Student: The target is the putative tellurite resistance protein B-like protein from Thalassotalea: MITKIKQFLTELSEQETVNSDSELSIEMASTVLLCEVMRADGKLDEEELAQLTQLITHRFKLNEEEVSLLIKEAILTSEHAIDFYQFTSKINKNCTIKEKIEMVKHLWLLALADGEVSAIEEHTIRRIADLLHLRQSEYIQAKDVISS

The starting antibody Fv, numbered sequentially along each chain, is: VH: DVQLQESGPSLVKPSQTLSLTCSVTGDSIKLGVWSWIRKFPGNRLEYMGYVLVANMTNYNPSLKSRISITRDTSKNQYYLDLNSVTTEDTATYYCANLAKGYWGQGTLVTVSA VL: DIVLTQSPATLSVTPGNSVSLSCRASQSIRRKLHWYQQKSHESPRLLIKYASTLMSGIPSRFSGSGSGTDFTLSINSVETEDFGMYFCQQSGEFPYTFGGGTKLEIK

Computed backbone of the complex, before any changes:
């Protein structure tokens, strides 16, 4: 887990051009996309950090050291990311449609952390869902998590 | 119910290090963001900094060379160390988890020769 | 640092009347503004999170509104237990900051 995360980040930092054939951990790609939604409307606050930490720990069953490394490296990667394609490509290659829908659900939950989803956050989530090849019905299914 | 309780000295001499402990019961400090906040005479509040998972920290730039926040998950406690204090550091110190609205009762620390 | 300006500094009200407290941020913080009540010799008590989300256990006579730079805490039909200090706090940019407070007192 930690070794795969470090390997991915080393590959990104050593090359300014994304190598589409490089292996990415699903955990890292997912965490970077979560960070991208948070970054869409500014810096992380306490609630967003707490929710991100809880989601990552529960979703990937990580210990404290793994969570810390993943979050630190994902934030750095998000700040220097070229585009979403390299991350969504790895998720498309390695995840089922059910896992992709679950990912988009988590994007919506994180965006609602401050009680309202901004237009920028919604647009970012839509772009990610399109790159994950979600059908409209699957996108609506994922978004429904915030209709409570 | 979750309770936060500050403990430490009520009087510290200038140039010394102020060290406080926050003991947390009813919730684990392993997750979440755990902070220190102080209230000066005259009711001005200052956010000092926080600690979260694996001792990741963020400190108010006004304090960053003097402040250290750490934790011990086995005791469910987290700590404030503020170095090189002056009389201007006299305040009531609170431990807090702002996201959940948890605050300790506060402890008055006086910095005086 | 983001400056939060609260007004008025003191607000005198007869119980039963309604009041509004203002908090203005020096730059946009979206909805990342939180309201606290602090009575004498007590810890701050979180009333409202993210501009308008009422915390569990807080009476429904409290409400919050606003986004961007201008925020309002409203108390409908003030009760005697509501007198004390009210602070706003922002989490839009680190370091987080607090307003100077509004004292709500009996007229």
């Amino acid at each position: 887990m930690i070794t795969k995360i470090k390997q991915f980040l080393t590959e990104l930092s050593e090359q300014e051009t994304v190598n589409s054939d490089s292996e990415l951990s699903i955990e890292m790609a997912s965490t970077v996309l979560l960070c991208e939604v948070m970054r869409a409307d500014g810096k992380l606050d306490e609630e967003e950090l707490a929710q991100l930490t809880q989601l990552i720990t529960h979703r990937f069953k990580l210990n404290e050291e793994e969570v810390s490394l993943l979050i630190k490296e994902a934030i750095l990667t998000s700040e220097h990311a070229i585009d979403f394609y390299q991350f969504t490509s790895k998720i498309n290659k390695n995840c089922t449609i059910k896992e992709k829908i679950e990912m988009v659900k988590h994007l919506w939950l994180l965006a609602l952390a401050d009680g309202e989803v901004s237009a920028i956050e919604e647009h970012t989530i839509r772009r990610i869902a399109d790159l994950l090849h979600l059908r409209q019905s699957e996108y609506i299914q994922a978004k429904d998590v915030i209709s409570s | 119910d979750v309770q936060l309780q500050e403990s430490g000295p009520s009087l510290v001499k200038p140039s010394q290090t102020l060290s406080l402990t926050c003991s947390v019961t009813g919730d684990s400090i392993k997750l979440g963001v755990w902070s220190w906040i102080r209230k000066f005479p005259g009711n001005r509040l200052e956010y000092m900094g926080y600690v979260l998972v694996a001792n990741m920290t963020n400190y108010n730039p006004s304090l960053k060379s003097r402040i250290s926040i750490t934790r011990d998950t086995s005791k469910n406690q987290y700590y404030l160390d503020l170095n090189s204090v002056t009389t201007e550091d006299t305040a009531t110190y609170y431990c807090a988890n702002l996201a959940k609205g948890y605050w300790g009762q506060g402890t008055l620390v006086t910095v005086s020769a | 640092d983001i400056v939060l300006t609260q007004s008025p500094a003191t607000l005198s009200v007869t119980p039963g009347n309604s009041v509004s407290l203002s908090c203005r941020a020096s730059q946009s913080i979206r909805r990342k503004l939180h309201w606290y009540q602090q009575k004498s010799h007590e810890s701050p008590r979180l009333l409202i999170k993210y501009a308008s989300t009422l915390m569990s256990g807080i009476p429904s006579r409290f409400s919050g509104s606003g986004s961007g730079t201008d925020f309002t805490l409203s108390i409908n039909s003030v009760e005697t237990e509501d007198f004390g200090m009210y602070f706003c706090q922002q989490s839009g940019e680190f370091p987080y900051t607090f307003g100077g407070g509004t004292k709500l007192e009996i007229k």

Tutor: Every structure and effect here comes from a prediction model, with no binding measured.

Student: In the first round, does the antibody bind better with heavy Leu31→Phe + heavy Leu98→Arg + heavy Ala99→Ser + light Tyr50→His?

Tutor: Yes, it is predicted to, and this becomes the baseline. Heavy Arg98 replaces leucine's packing on target Glu46 with salt bridges to target Asp45, Glu46 and Glu47, plausibly suiting this acidic stretch. Heavy Phe31 settles against target Thr57, and heavy Ser99 stays against target Glu47. Light His50 hydrogen-bonds to target Glu47 instead of Asp45 and packs less widely. No single change can take the credit.

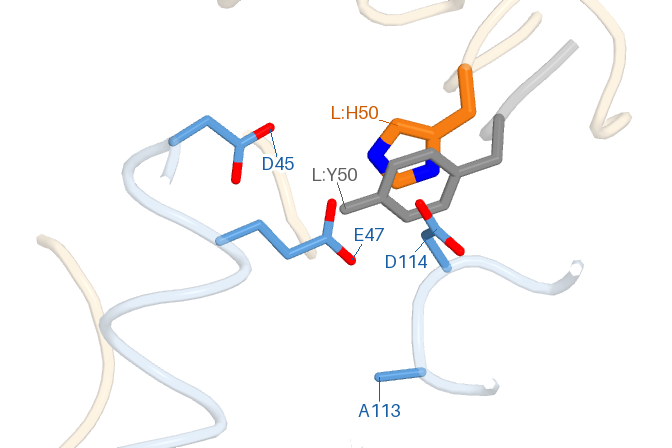
Light Tyr50→His, with the old side chain gray, the new one orange, and target Asp45, Glu47, Ala113 and Asp114 blue. These views use one predicted model apiece and draw its polar contacts as dashes; the text counts only contacts that most of the models share.

Student: Does heavy Leu52→Phe improve binding?

Tutor: No, the prediction is roughly neutral, so the baseline stays. The ring keeps target Leu49 and adds Ile71, but losses elsewhere, including heavy Tyr50 against target Glu46, may offset that.

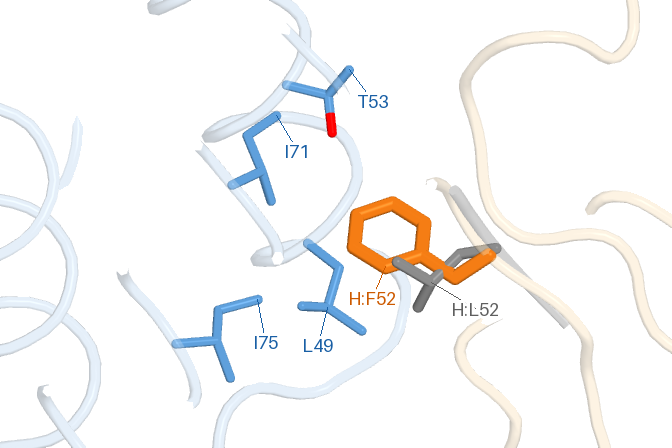
Heavy Leu52→Phe near target Leu49 and Ile71, with the old binder laid onto the new pose.

Student: Would heavy Val33→His outcompete the baseline?

Tutor: No, it is expected to lose badly. Valine rests against target Glu46 and Ala50, where a larger, polar ring may not fit. The variant has no reliable placement, so that remains an inference.

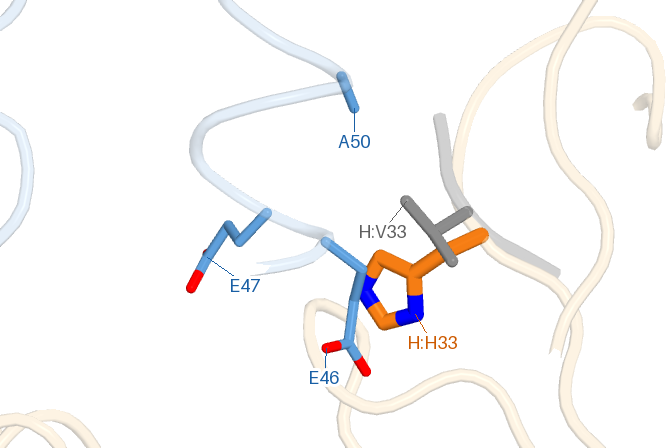
Heavy Val33→His beside target Glu46, Glu47 and Ala50.

Student: Is heavy Phe31→Trp + heavy Gly32→Arg + heavy Arg98→Glu + heavy Ser99→Gly better, worse or a tie?

Tutor: Far worse in the prediction, with no dependable pose. Heavy Glu98 would put negative charge where arginine pairs with target Asp45, Glu46 and Glu47. Repulsion is plausible, though added bulk near target Ala50 and Thr57 could also matter.

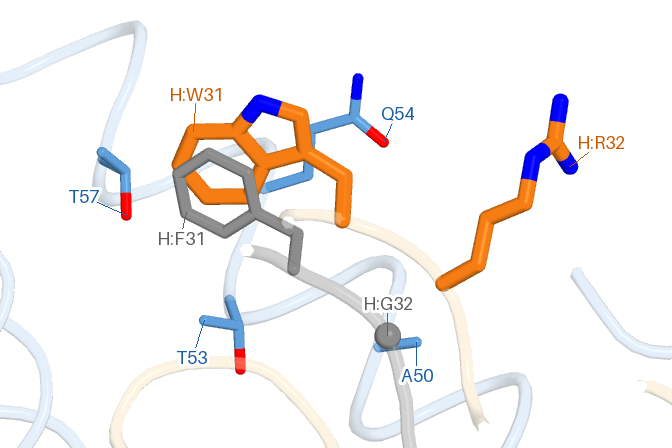
Heavy Phe31→Trp + heavy Gly32→Arg near target Ala50, Thr53, Gln54 and Thr57.

Student: How would binding shift with heavy Tyr50→Phe + heavy Leu52→Lys + heavy Ser99→Gly + light Tyr96→Arg?

Tutor: It is predicted to weaken sharply, leaving the pose uncertain. Both tyrosines lie against target Glu46, and heavy Lys52 would bring a charge to hydrophobic target Leu49. Extra positive charge apparently does not help everywhere.

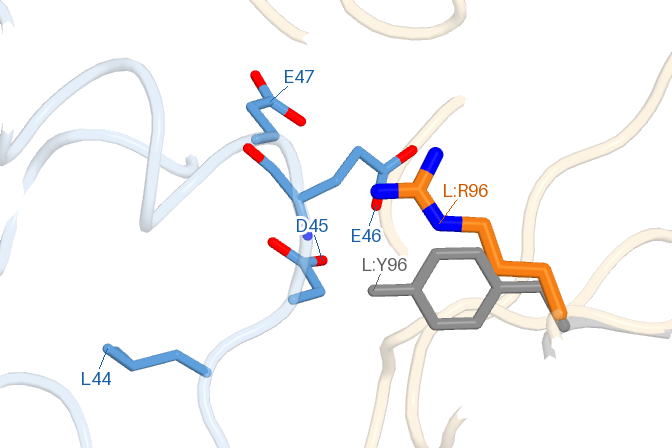
Light Tyr96→Arg near target Asp45 and Glu46, with the variant laid onto the earlier pose.

Student: Which binds more tightly, the baseline or heavy Phe31→Ser + heavy Tyr50→Val + heavy Met56→Gln + heavy Ser99→Thr?

Tutor: The baseline, by a wide predicted margin. The variant gives up rings against target Thr57 and Glu46, and methionine against target Ser68 and Lys72. Lost packing may be responsible, but its own contacts are unresolved.

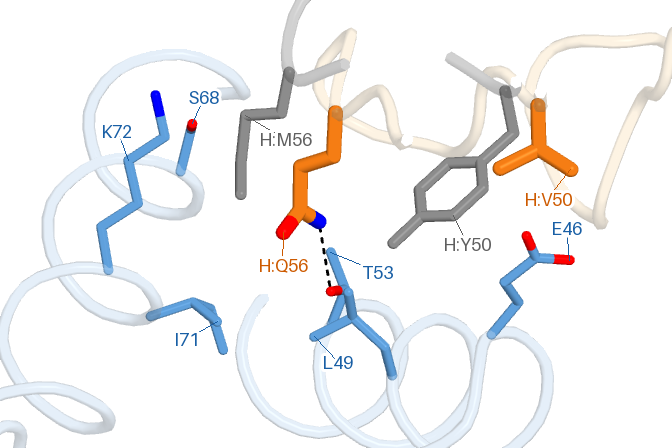
Heavy Met56→Gln + heavy Tyr50→Val with target Glu46, Leu49, Ser68 and Lys72.

Student: Is binding better with heavy Gly32→Asp + heavy Leu52→Phe + light Lys32→Arg + light His50→Tyr?

Tutor: Yes, as modelled, and all four changes enter the baseline. Light Arg32 keeps lysine's salt bridges to target Asp45 and Glu48, and its broader charged tip also reaches target Asp114. Restored light Tyr50 hydrogen-bonds to target Asp45 and lies across target Glu47, Ala113 and Asp114. Heavy Phe52 adds target Ile71, although it is neutral alone in round two, and heavy Asp32, like glycine, only grazes target Ala50. The gain belongs to the combination.

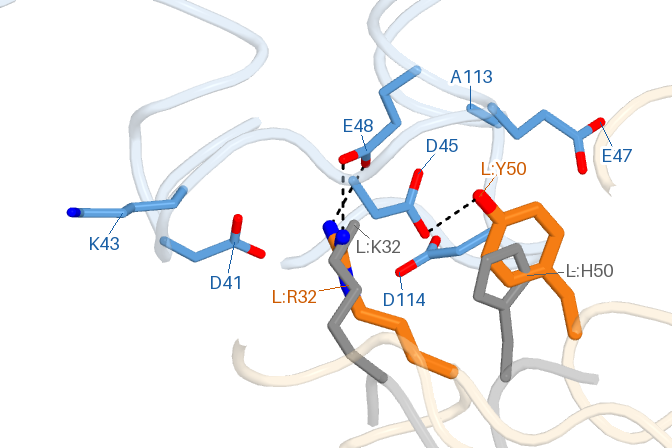
Light His50→Tyr + light Lys32→Arg among target Asp45, Glu47, Glu48, Ala113 and Asp114.

Student: Does heavy Lys30→Glu + heavy Asp32→Glu + heavy Phe52→Arg + light Arg32→Gln improve binding?

Tutor: No, predicted binding is much worse, and no convincing complex emerges. Heavy Lys30 pairs with target Glu64, and light Arg32 with target Asp45, Glu48 and Asp114. Removing both positive charges while placing arginine against target Leu49 and Ile71 probably mismatches both kinds of surface.

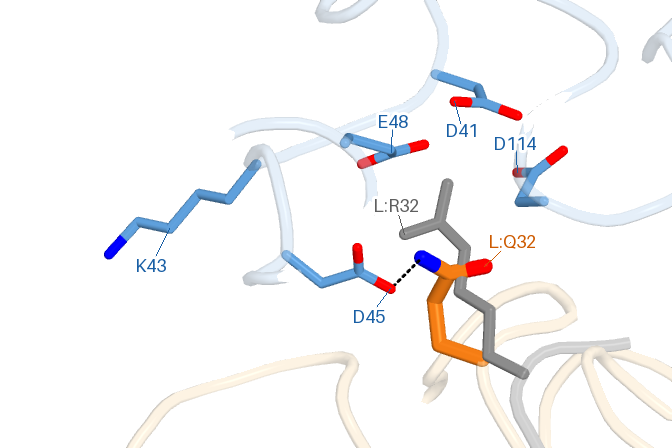
Light Arg32→Gln beside target Asp45, Glu48 and Asp114.

Student: Would heavy Lys30→Phe + heavy Phe52→Ser + heavy Ser99→Phe + light Ser52→Asp outcompete the baseline?

Tutor: No, it is expected to lose heavily, and it cannot be placed with confidence. It removes the charge facing target Glu64 and the ring covering target Leu49 and Ile71, while heavy Phe99 may crowd target Glu47. Light Ser52 has no lasting contact to lose.

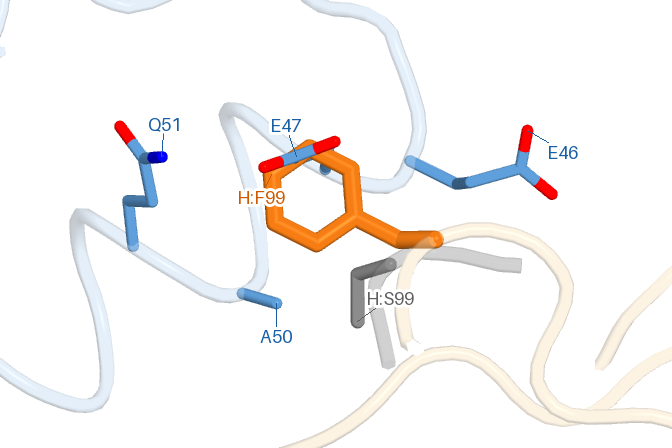
Heavy Ser99→Phe near target Glu46, Glu47 and Ala50, with the variant laid onto the earlier pose.

Student: Better, worse or a tie for light Arg31→Tyr?

Tutor: Worse, by prediction. Tyrosine still lies against target Glu116 and hydrogen-bonds to it, but loses arginine's bond to the backbone of target Asp114. Neighbouring light Arg32 also loses its salt bridge to target Asp45. A long, positive side chain seems to suit this acidic loop better.

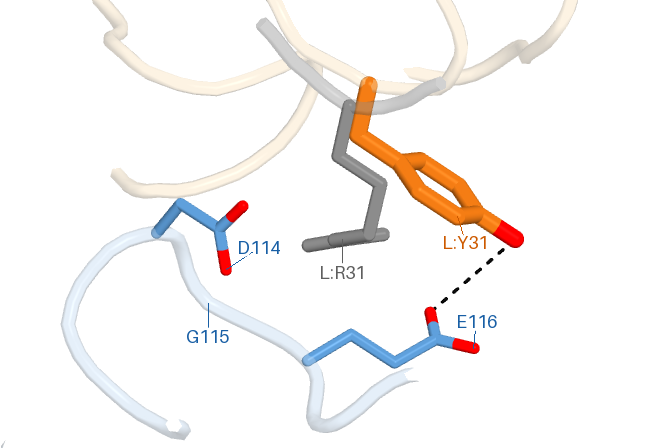
Light Arg31→Tyr with target Asp114, Gly115 and Glu116.

Student: How would binding shift with heavy Asp32→Val + heavy Tyr50→Met + light Arg30→Leu + light Tyr96→Phe?

Tutor: It is expected to weaken greatly. Leucine cannot keep light Arg30's salt bridge to target Asp41, and light Phe96 lacks the hydroxyl of a residue resting on target Asp45 and Glu46. Without a trustworthy pose, the cause stays open.

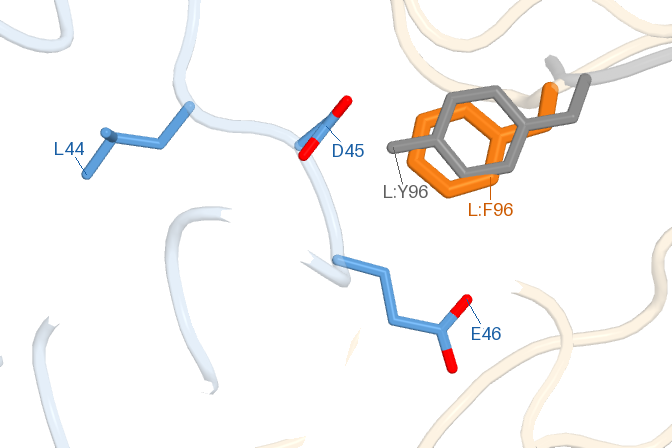
Light Tyr96→Phe beside target Leu44, Asp45 and Glu46.

Student: Which binds more tightly, heavy Phe31→Leu or the baseline?

Tutor: The variant is predicted to, so this reversion becomes the baseline. Leucine keeps the packing on target Thr53, Glu64 and Val67 and drops Thr57. A smaller side chain may fit more easily, but the contacts alone do not explain the gain.

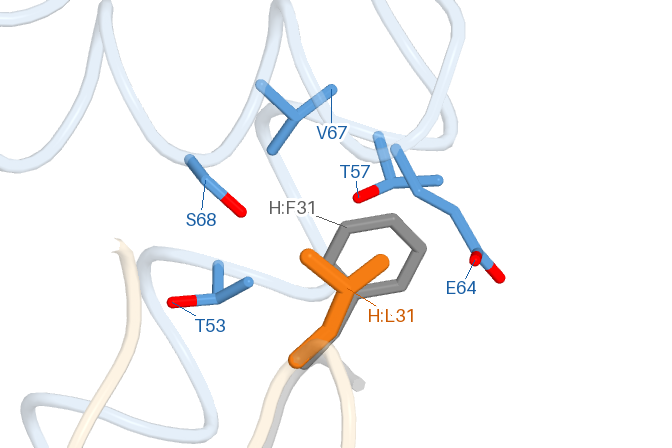
Heavy Phe31→Leu among target Thr53, Thr57, Glu64 and Val67.

Student: Does the antibody bind better with heavy Lys30→His + heavy Ala54→Gln + heavy Arg98→Asn + light Gln89→Tyr?

Tutor: No, computed binding is about the same, and the baseline stays. The salt bridges from heavy Lys30 and Arg98 disappear, but hydrogen bonds form: heavy His30 to target Glu65, heavy Gln54 to target Glu65 and Ser68, and both heavy Asn98 and light Tyr89 to target Glu46. These may compensate for the lost charges.

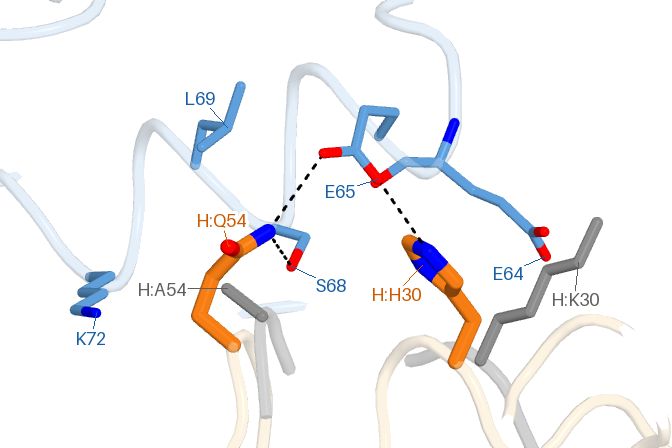
Heavy Ala54→Gln + heavy Lys30→His near target Glu64, Glu65, Ser68 and Lys72.

Student: Does heavy Ser99→Ala improve binding?

Tutor: No, it is modelled as roughly neutral, so serine stays. Alanine still meets target Glu47 and adds Glu46, suggesting that the hydroxyl contributes little.

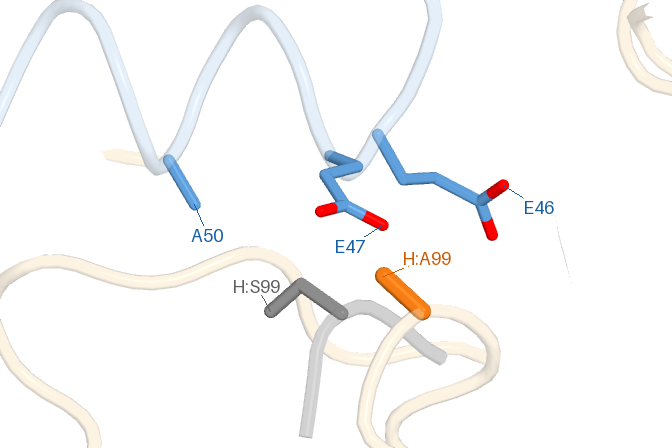
Heavy Ser99→Ala beside target Glu46, Glu47 and Ala50.

Student: Would heavy Tyr50→Gly outcompete the baseline?

Tutor: No, it is predicted to lose. Tyrosine covers target Leu49, whereas glycine makes no lasting contact. Heavy Val33 also comes away from that leucine, so poorer hydrophobic burial is a likely reason.

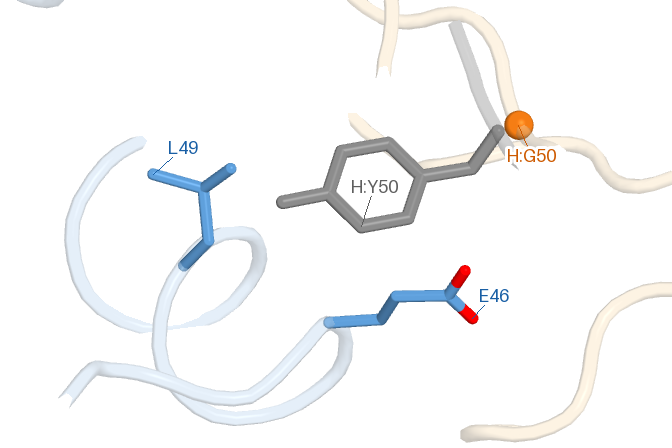
Heavy Tyr50→Gly with target Glu46 and Leu49.

Student: Is heavy Ala54→Tyr + light Arg31→Lys + light Lys49→Leu + light Tyr50→Trp better, worse or a tie?

Tutor: Far worse as computed, with no settled pose. Light Leu49 cannot keep the salt bridge to target Glu47, and light Trp50 displaces the tyrosine that hydrogen-bonds to target Asp45. Heavy Tyr54 may also crowd target Ser68 and Lys72. Any of these could contribute.

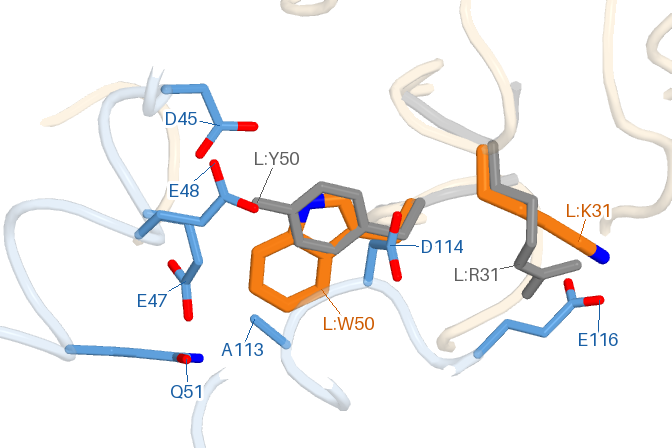
Light Tyr50→Trp + light Arg31→Lys near target Asp45, Glu47, Asp114 and Glu116, with the variant laid onto the earlier pose.

Student: How would binding shift with heavy Asp32→Glu + heavy Tyr50→Pro + light Arg30→Leu + light Tyr50→Asp?

Tutor: It is predicted to weaken severely, and the new contacts are unclear. The changes remove a ring from target Leu49 and a charged partner from target Asp41 and Asp114. Light Asp50 would also face target Asp45 and Glu47, probably repelling them.

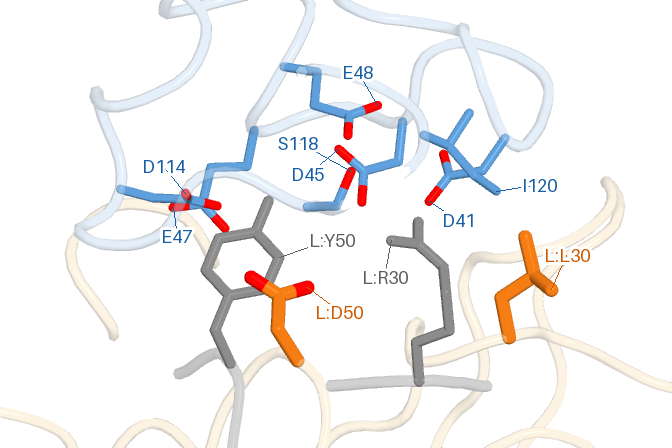
Light Tyr50→Asp + light Arg30→Leu among target Asp41, Asp45, Glu47 and Asp114.

Student: Which design is best overall?

Tutor: The baseline from round twelve, predicted to bind far better than the start. It carries heavy Gly32→Asp + heavy Leu52→Phe + heavy Leu98→Arg + heavy Ala99→Ser + light Lys32→Arg: VH: DVQLQESGPSLVKPSQTLSLTCSVTGDSIKLDVWSWIRKFPGNRLEYMGYVFVANMTNYNPSLKSRISITRDTSKNQYYLDLNSVTTEDTATYYCANRSKGYWGQGTLVTVSA VL: DIVLTQSPATLSVTPGNSVSLSCRASQSIRRRLHWYQQKSHESPRLLIKYASTLMSGIPSRFSGSGSGTDFTLSINSVETEDFGMYFCQQSGEFPYTFGGGTKLEIK

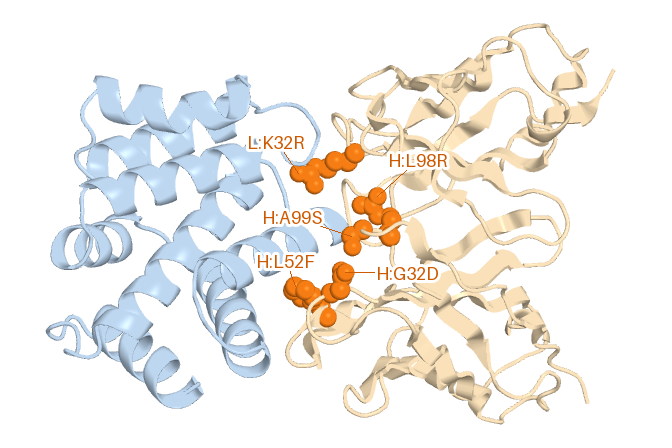
The final complex, with the target pale blue, the binder pale orange and side chains that differ from the start as orange spheres.

Student: What does this target want from a binder?

Tutor: The predictions favor positive charges and hydrogen-bond donors facing its acidic residues. Light Arg30, Arg31 and Arg32 engage target Asp41, Asp45, Glu48, Asp114 and Glu116. Light Lys49, Tyr50 and Tyr96 join heavy Tyr47 and Arg98 around target Asp45 to Glu47. Neutral donors can replace heavy Arg98 and Lys30, at least alongside other new hydrogen bonds.

Along the target's helices they favor hydrophobic packing: heavy Val33, Tyr50 and Phe52 around target Leu49, and heavy Leu31 against target Thr53 and Val67. Heavy position 99 does equally well with serine or alanine.

They disfavor histidine at heavy 33, glycine at heavy 50 and tyrosine at light 31. Less certainly, because those changes come in groups, they also argue against acids facing target Asp45 to Glu47 and charged side chains against target Leu49.